# A nanobody against a Bacillaceae DUF3888 protein

A tryptophan, the first of an adjacent pair in a loop, is the most distinctive residue at this site on a DUF3888 domain-containing protein from Bacillaceae.

Target sequence, possibly a single domain: MKRYIIIGMSMLMLSSSLFFKEARAYNRDSKDFPQFSQSSKDNHQLYGYFFLDLFQDEIFQSIKEYYNDSTINGYATPWWQKYDMVRITQGNSHKDIKGFSYVLKITLLPSNGNGKIFGTDTLYFAVEPMRINKQNLPKNLPAIKLIKYDHKEAPTKK

Starting nanobody: QVQLVESGGGSVQAGGSLRLSCAASGRTFGIAIMAWFRQAPGKERENVAVIITNIDETYYAESVKGRFTISRDNAKNTVYLQMNSLKPEDTAVYYCAAFEASPFGGSGSFPKDYWGQGTQVTVSS

Here is the predicted structure of the unmutated complex.
């Protein structure tokens, strides 16, 4: 009895403190200075969306070239790695990466306008930030270049 | 633009069953994935079950495989979680989630995820 009562009271107090239901949801109409999440996972997910938005033309072109299917016009988030859709590492001397400072690894689920999922695709881009918005770049040294496209079947029953 | 409302939570003895419902309303056209997550006190929110709406394929966390079943009623835009053989470890707030597919070409237009307010499930020994 005494152990269960103490545990029950502790769980109740923890439950109350863990349910901070104050929504810090983004509101585009707010005039308040934005608040920043303390969650590293939430912040990392937003970095992923930031990179997807920044390079969406290159990503979409790569997907179109892979599938040759005009109904594919977007993507969904891979729920099992939604905090980790985009990973980044430093570039190296590999022939396809030489001259680029970073490599992005992007996992997403190409889709059409009715929610169909065509695959679990991982795209690798070599990126050189110093070349973003530069004109007259050599063809072999763009700001961003697809260096690998890995396709896996859409998630199915396991 | 999408609202999710869970129902069906409550208290049950170990070995019992509950059925959760999640009614989706609003602009559900672009929803590609619906899922159930749960969060026990002091733990991270975890995925429990997933349904890919276009092909009705499902996925389950190892801890619930064989005991839980996710299903969908397209006519009502409702997803269910049938929970059988419940254990005290299943005690959590259960959240319905929906993940949209987003077209390319819009700035700041990400595939949004939508969440319900959650429903409490408590399993007693």

Nothing here is measured in a lab: every structure is computed, and every effect is judged from a modelled interface. Numbering is sequential along each chain, not by an antibody scheme. Each variant alters the parent, the best nanobody so far.

## The CDR loops

Q: The starting design has no reliable pose, so its contacts are unknown. What does F104V do in CDR3?

A: Predicted affinity decreases. The pose stays uncertain, but losing a large aromatic surface is a plausible cause.

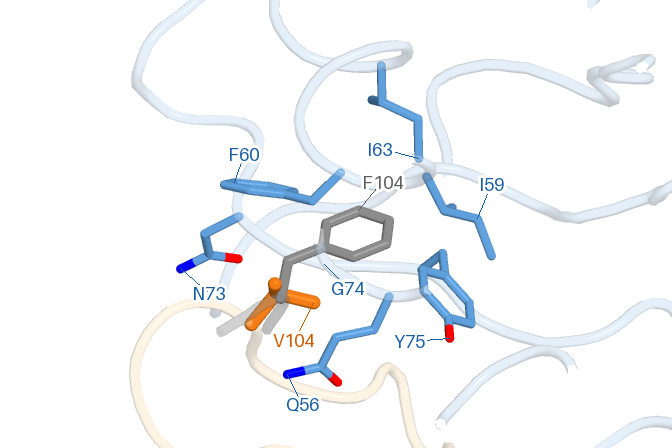
F104V near target Q56, F60 and Y75, with the old side chain gray, the new one orange and target residues blue. Throughout, dashed lines are the polar contacts of just the one model drawn; a bond that most other predictions lack is treated as absent in the text.

Q: Does I33L, which moves a side-chain branch in CDR1, matter?

A: Predicted affinity holds steady. No dependable pose emerges from this conservative swap.

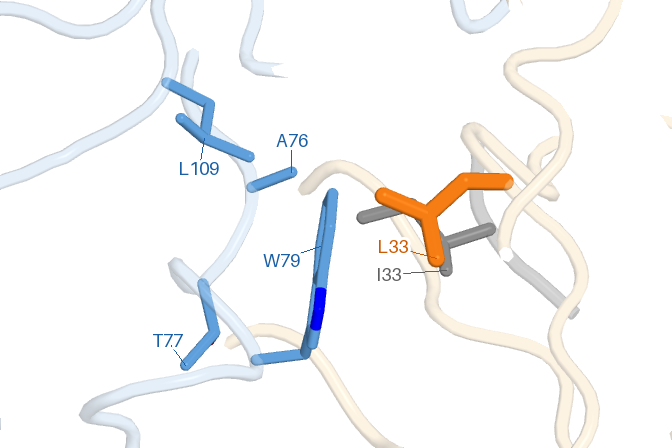
I33L near target A76 and W79.

Q: What about Y59W, a larger ring in CDR2?

A: The variant is a comparable predicted binder, again without trustworthy contacts.

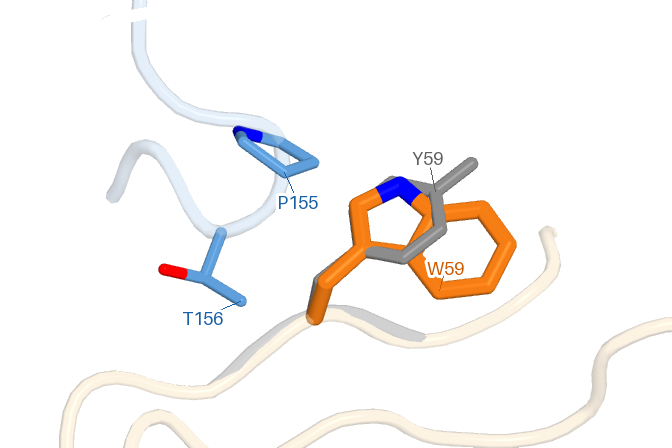
Y59W near target P155 and T156, with the old binder laid onto the new pose.

Q: How does G105Q, adding a polar side chain to CDR3, fare?

A: It is a poorer predicted binder. The pose is unresolved, though the loop may need glycine's flexibility or small size.

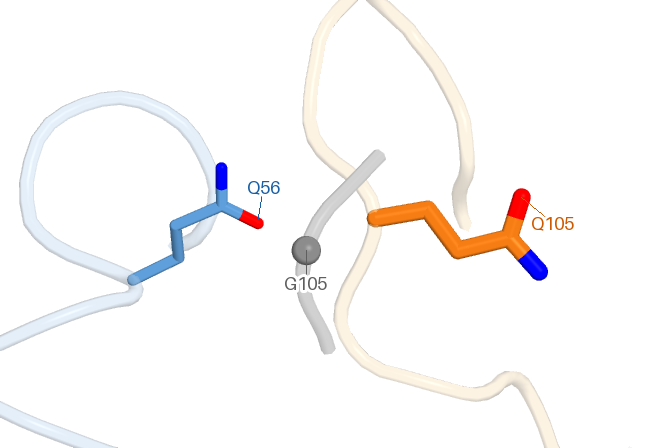
G105Q near target Q56.

Q: What happens when F29W in CDR1 joins F104Y, S107G and F110K in CDR3?

A: Predicted affinity decreases. With no reliable pose, the loss cannot be traced to any one edit.

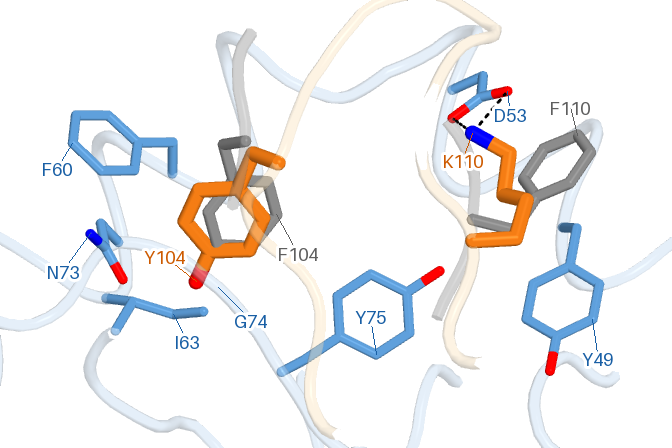
F104Y and F110K near target Y49, D53, F60 and Y75.

Q: P111D trades a rigid CDR3 residue for an acidic one. What follows?

A: The result is a poorer predicted binder, with no credible contacts to explain why.

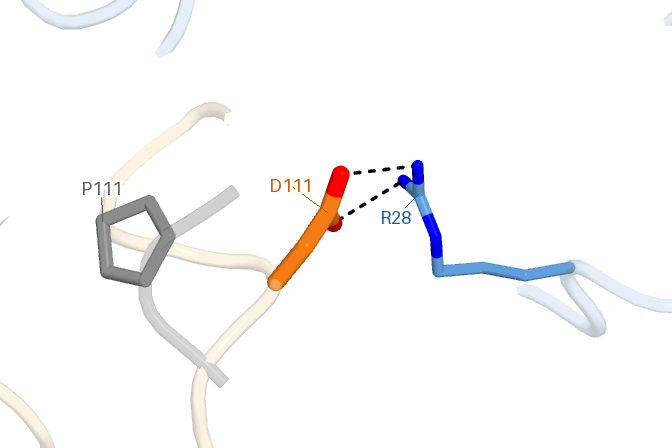
P111D near target R28, with the old binder laid onto the new pose.

Q: What do the bulkier CDR3 residues of F99W, S102M, F110W and P111Y do?

A: Predicted affinity is essentially unchanged, and the added bulk leaves the pose unsettled.

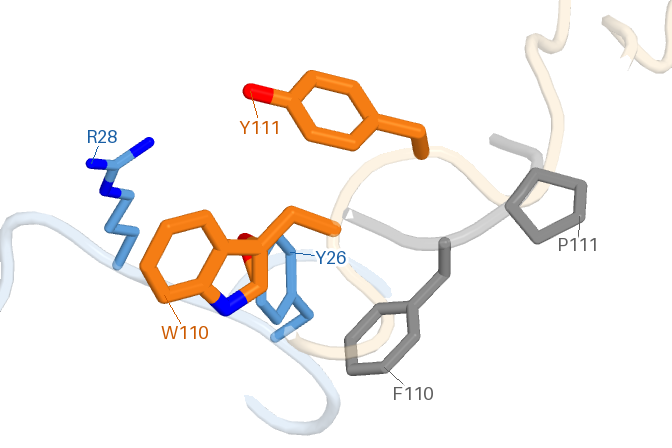
F110W and P111Y near target Y26 and R28, with the old binder laid onto the new pose.

Q: How does G106H, in the same loop, compare?

A: It is a similar predicted binder. H106 only grazes target D53 and Q56, and the starting design remains the parent.

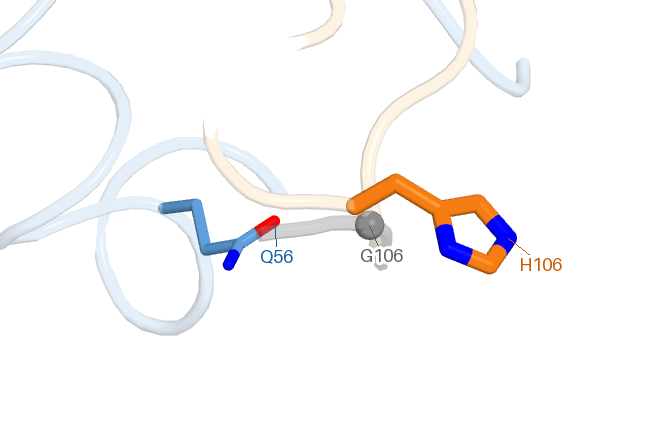
G106H near target Q56.

## CDR3 and the target's strands

Q: A101 in CDR3 has no established partner. What does A101P do?

A: Predicted affinity increases, and this variant becomes the parent. P101 rests against target strand residues A76 and S111. Proline probably restricts the loop to a shape that fits there.

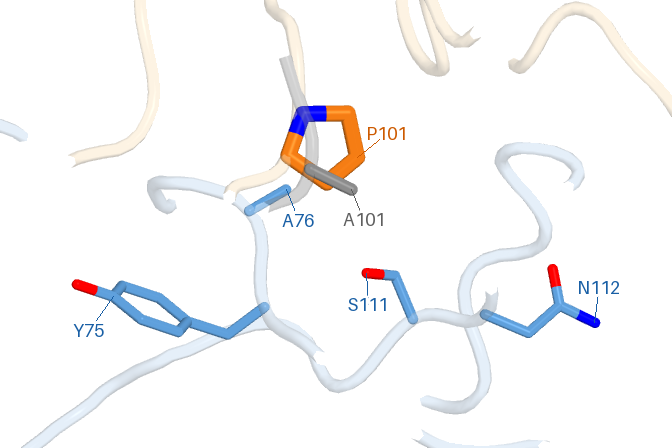
A101P near target A76 and S111.

Q: In CDR1, G30 brushes target G115, while A32 lies against G115 and I117. In CDR3, P103 skims target N73 and G74, and G106 skims D53 and Q56. How do G30N, A32T, P103N and G106R fare together?

A: They make a poorer predicted binder. N30 has no stable partner, T32 keeps only G115, and N103 and R106 remain peripheral. Although S102 gains packing on target Y75, P101 loses both strand contacts and F110 leaves target D53, which may explain the decline.

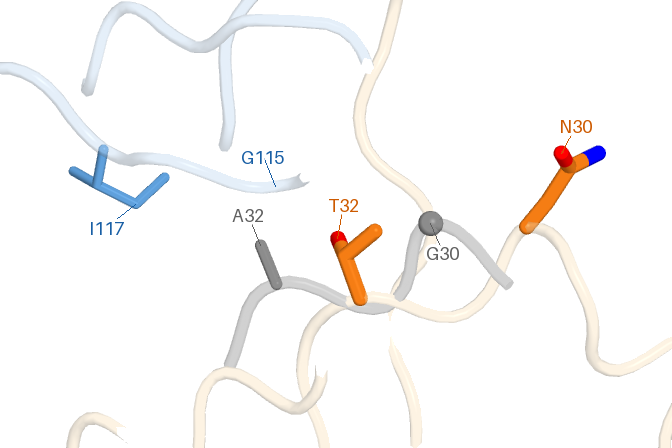
A32T and G30N near target G115 and I117.

Q: CDR3's D113 forms a salt bridge with target K82. What does lengthening it through D113E do?

A: Predicted affinity barely moves. The pose shifts, breaking that bridge and one between framework E44 and target K41. New packing may compensate, including I55 on target A154 and Y59 on target W80.

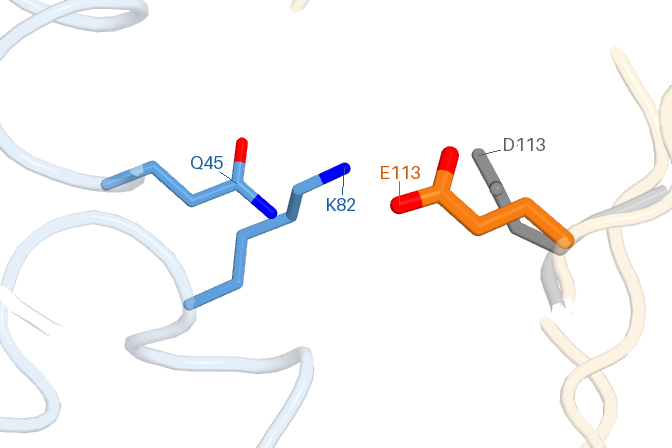
D113E near target Q45 and K82, with the old binder laid onto the new pose.

Q: CDR2's I55 has no stable partner. In CDR3, F99 contacts target W79, S102 makes a backbone hydrogen bond with target Y75, and P103 skims N73 and G74. What comes of I55L, F99L, S102V and P103S?

A: Predicted affinity increases greatly, and all four are carried forward. L55 reaches target I117 and A154, L99 keeps W79, and S103 stays peripheral. V102 retains the backbone bond and also packs on Y75, consistent with valine's liking for extended backbones.

The pose shifts, bringing A35 onto target W79 and both V50 and I52 onto W80, while D113 loses its salt bridge. Broader hydrophobic burial probably helps, but no single edit can take the credit.

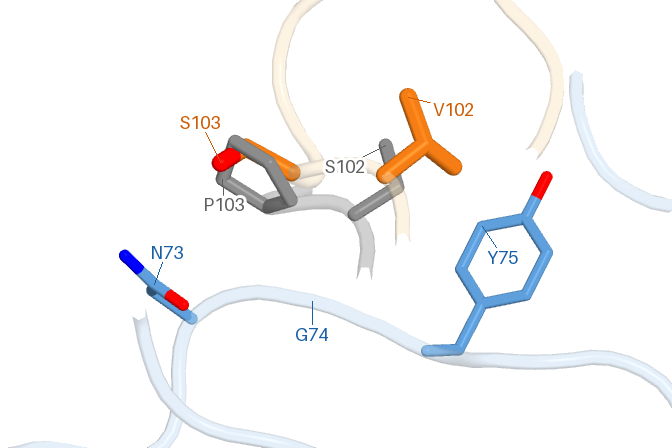
S102V and P103S near target N73, G74 and Y75.

Q: F29 contacts target N114, and Y59 contacts target W80 and hydrogen-bonds to T120. P101 meets target A76, S111 and G115, while V102 pairs with Y75. What do F29Y, Y59K, P101M and V102Y do?

A: The variant is a much poorer predicted binder and has no reliable pose. Releasing the proline constraint or crowding the strand could contribute, but the edits cannot be separated.

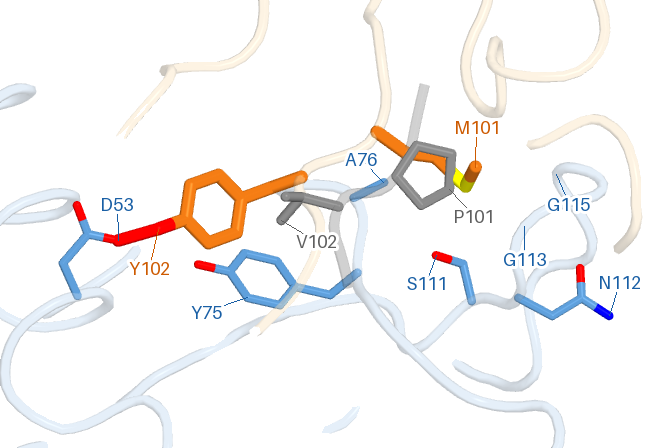
P101M and V102Y near target Y75, A76 and S111.

## The target's helical face and tryptophan loop

Q: CDR3's F110 lies against target L46 and Y49. Does the hydroxyl of F110Y matter?

A: Predicted affinity stays about level. Y110 keeps Y49 but loses L46, while P111 gains target A76. Either ring seems acceptable.

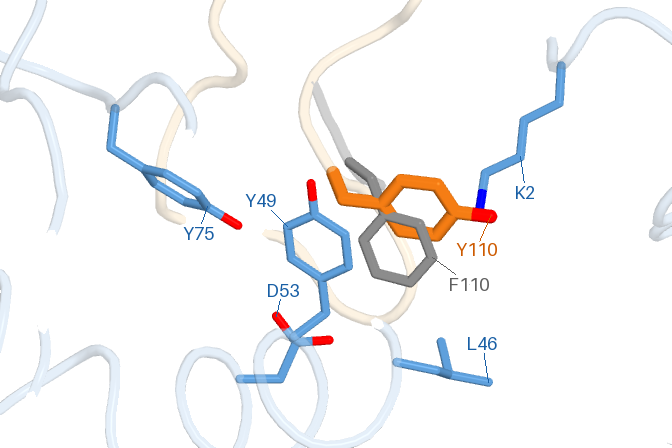
F110Y near target L46 and Y49.

Q: F29 touches target N114, A32 touches G115 and I117, L99 touches W79, and V102 pairs with Y75. How do F29S, A32S, L99I and V102S fare?

A: Predicted affinity decreases. S32 and I99 keep their partners, but S29 only grazes N114, S102 retains just the backbone bond, and I33 leaves target W79. Thinner nonpolar packing is a likely cause.

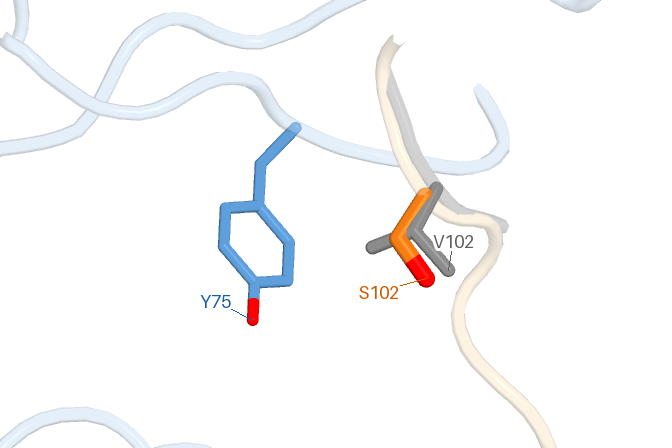
V102S near target Y75.

Q: L99 rests on target W79, and S107 brushes target R28 and D53. What is the effect of L99S with S107G?

A: The pair gives a roughly equal predicted binder. S99 still meets W79, G107 has no stable partner, and G106 loses a backbone hydrogen bond to target Q56. Gains may offset this: I33 reaches target A76 and L109, and D113 bridges to K82 again.

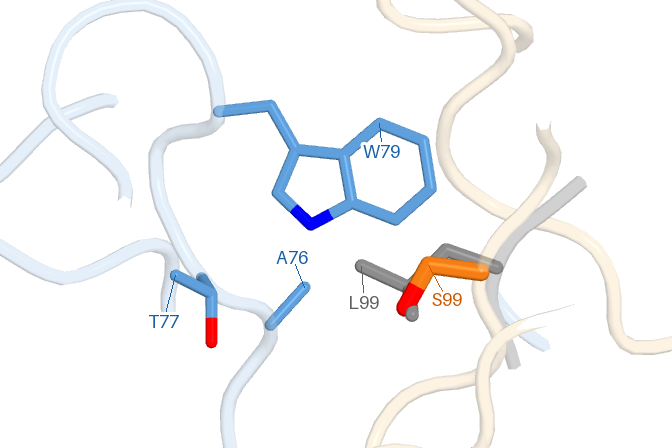
L99S near target A76, T77 and W79.

Q: What does F110I do where F110 meets target L46 and Y49?

A: It yields a poorer predicted binder. I110 keeps both partners and S109 gains hydrogen bonds to target D53, but P101 loses target A76 and G115, and F29 loses N114. Since tyrosine is tolerated, a flat ring may support this parent's pose better than a branched chain.

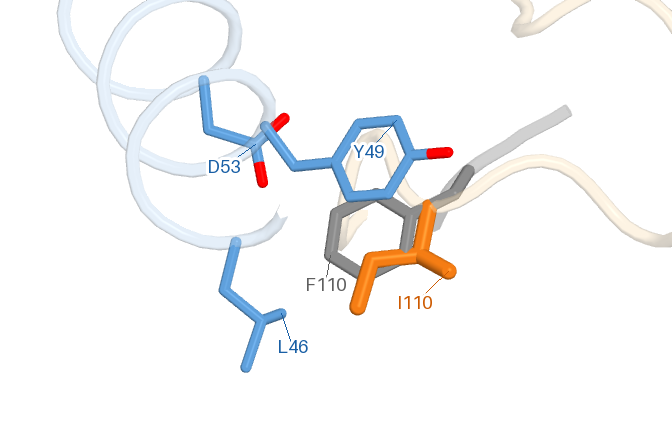
F110I near target L46, Y49 and D53.

Q: G30 skims target N114 and G115, and the backbone of CDR3's G108 hydrogen-bonds to target R28 and D53. What do G30R and G108P do?

A: Predicted affinity increases, and both edits are kept, although neither new residue has a stable target contact. The pose shifts: F29 and A32 lose their packing, framework N47 meets target W79, and I52 meets target G115 and T156. The benefit is presumably indirect, perhaps through loop shape, and neither edit is tested alone.

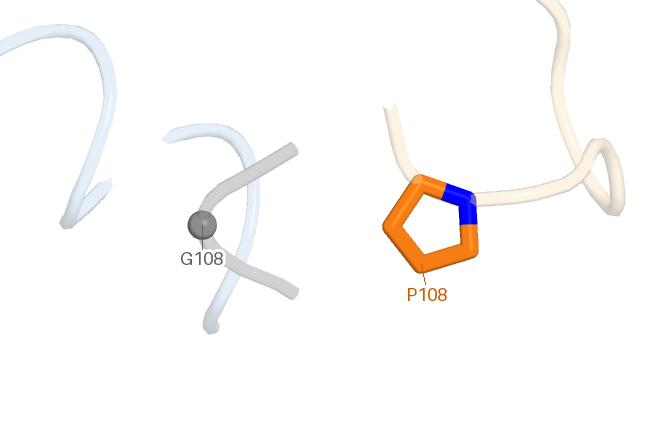
G108P, with the old binder laid onto the new pose and no target residue close enough to draw.

## What the target wants

The best design carries G30R, I55L, F99L, A101P, S102V, P103S and G108P. It is a far better predicted binder than the start, with a confidently modelled interface.

Final nanobody: QVQLVESGGGSVQAGGSLRLSCAASGRTFRIAIMAWFRQAPGKERENVAVIITNLDETYYAESVKGRFTISRDNAKNTVYLQMNSLKPEDTAVYYCAALEPVSFGGSPSFPKDYWGQGTQVTVSS

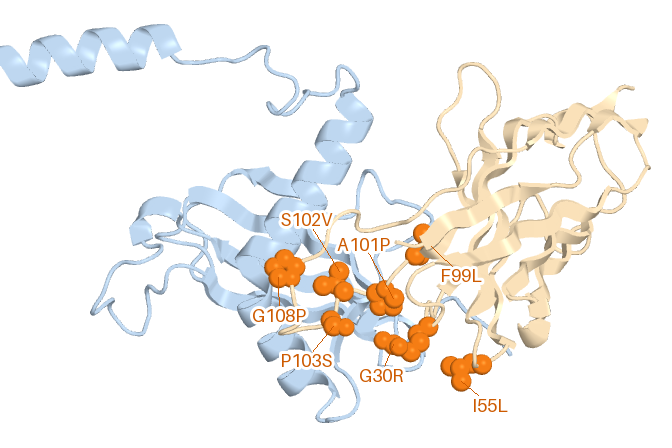
The final complex, with the target pale blue, the binder pale orange and side chains that differ from the start as orange spheres.

The predictions favor a CDR3 that pairs with the target's strand, backbone to backbone: V102 with target Y75, and F104 with target N73. F104's ring also nestles against target Q56, I59, F60, I63, G74 and Y75, while G105's backbone bonds to Q56. This suggests phenylalanine at 104, glycine at 105 and a compact nonpolar residue at 102, with proline at 101 likely shaping the loop.

Target W79 is covered by binder N47, V50, Y59 and L99, a mostly nonpolar surface, though 99 appears tolerant. In CDR2, I52 and L55 add packing, and T58 pairs its backbone with target K157. Complementary charges complete the modelled interface: binder E44, E57 and D113 meet target K41, K116 and K82 respectively, and binder K112 meets target D53. Most of these contacts are not tested individually.

The predictions disfavor valine at 104, glutamine at 105 and aspartate at 111, all tried before the pose settles. They also disfavor isoleucine at 110, tried before the final shift in pose, and caution against replacing P101 and V102 together with bulkier residues.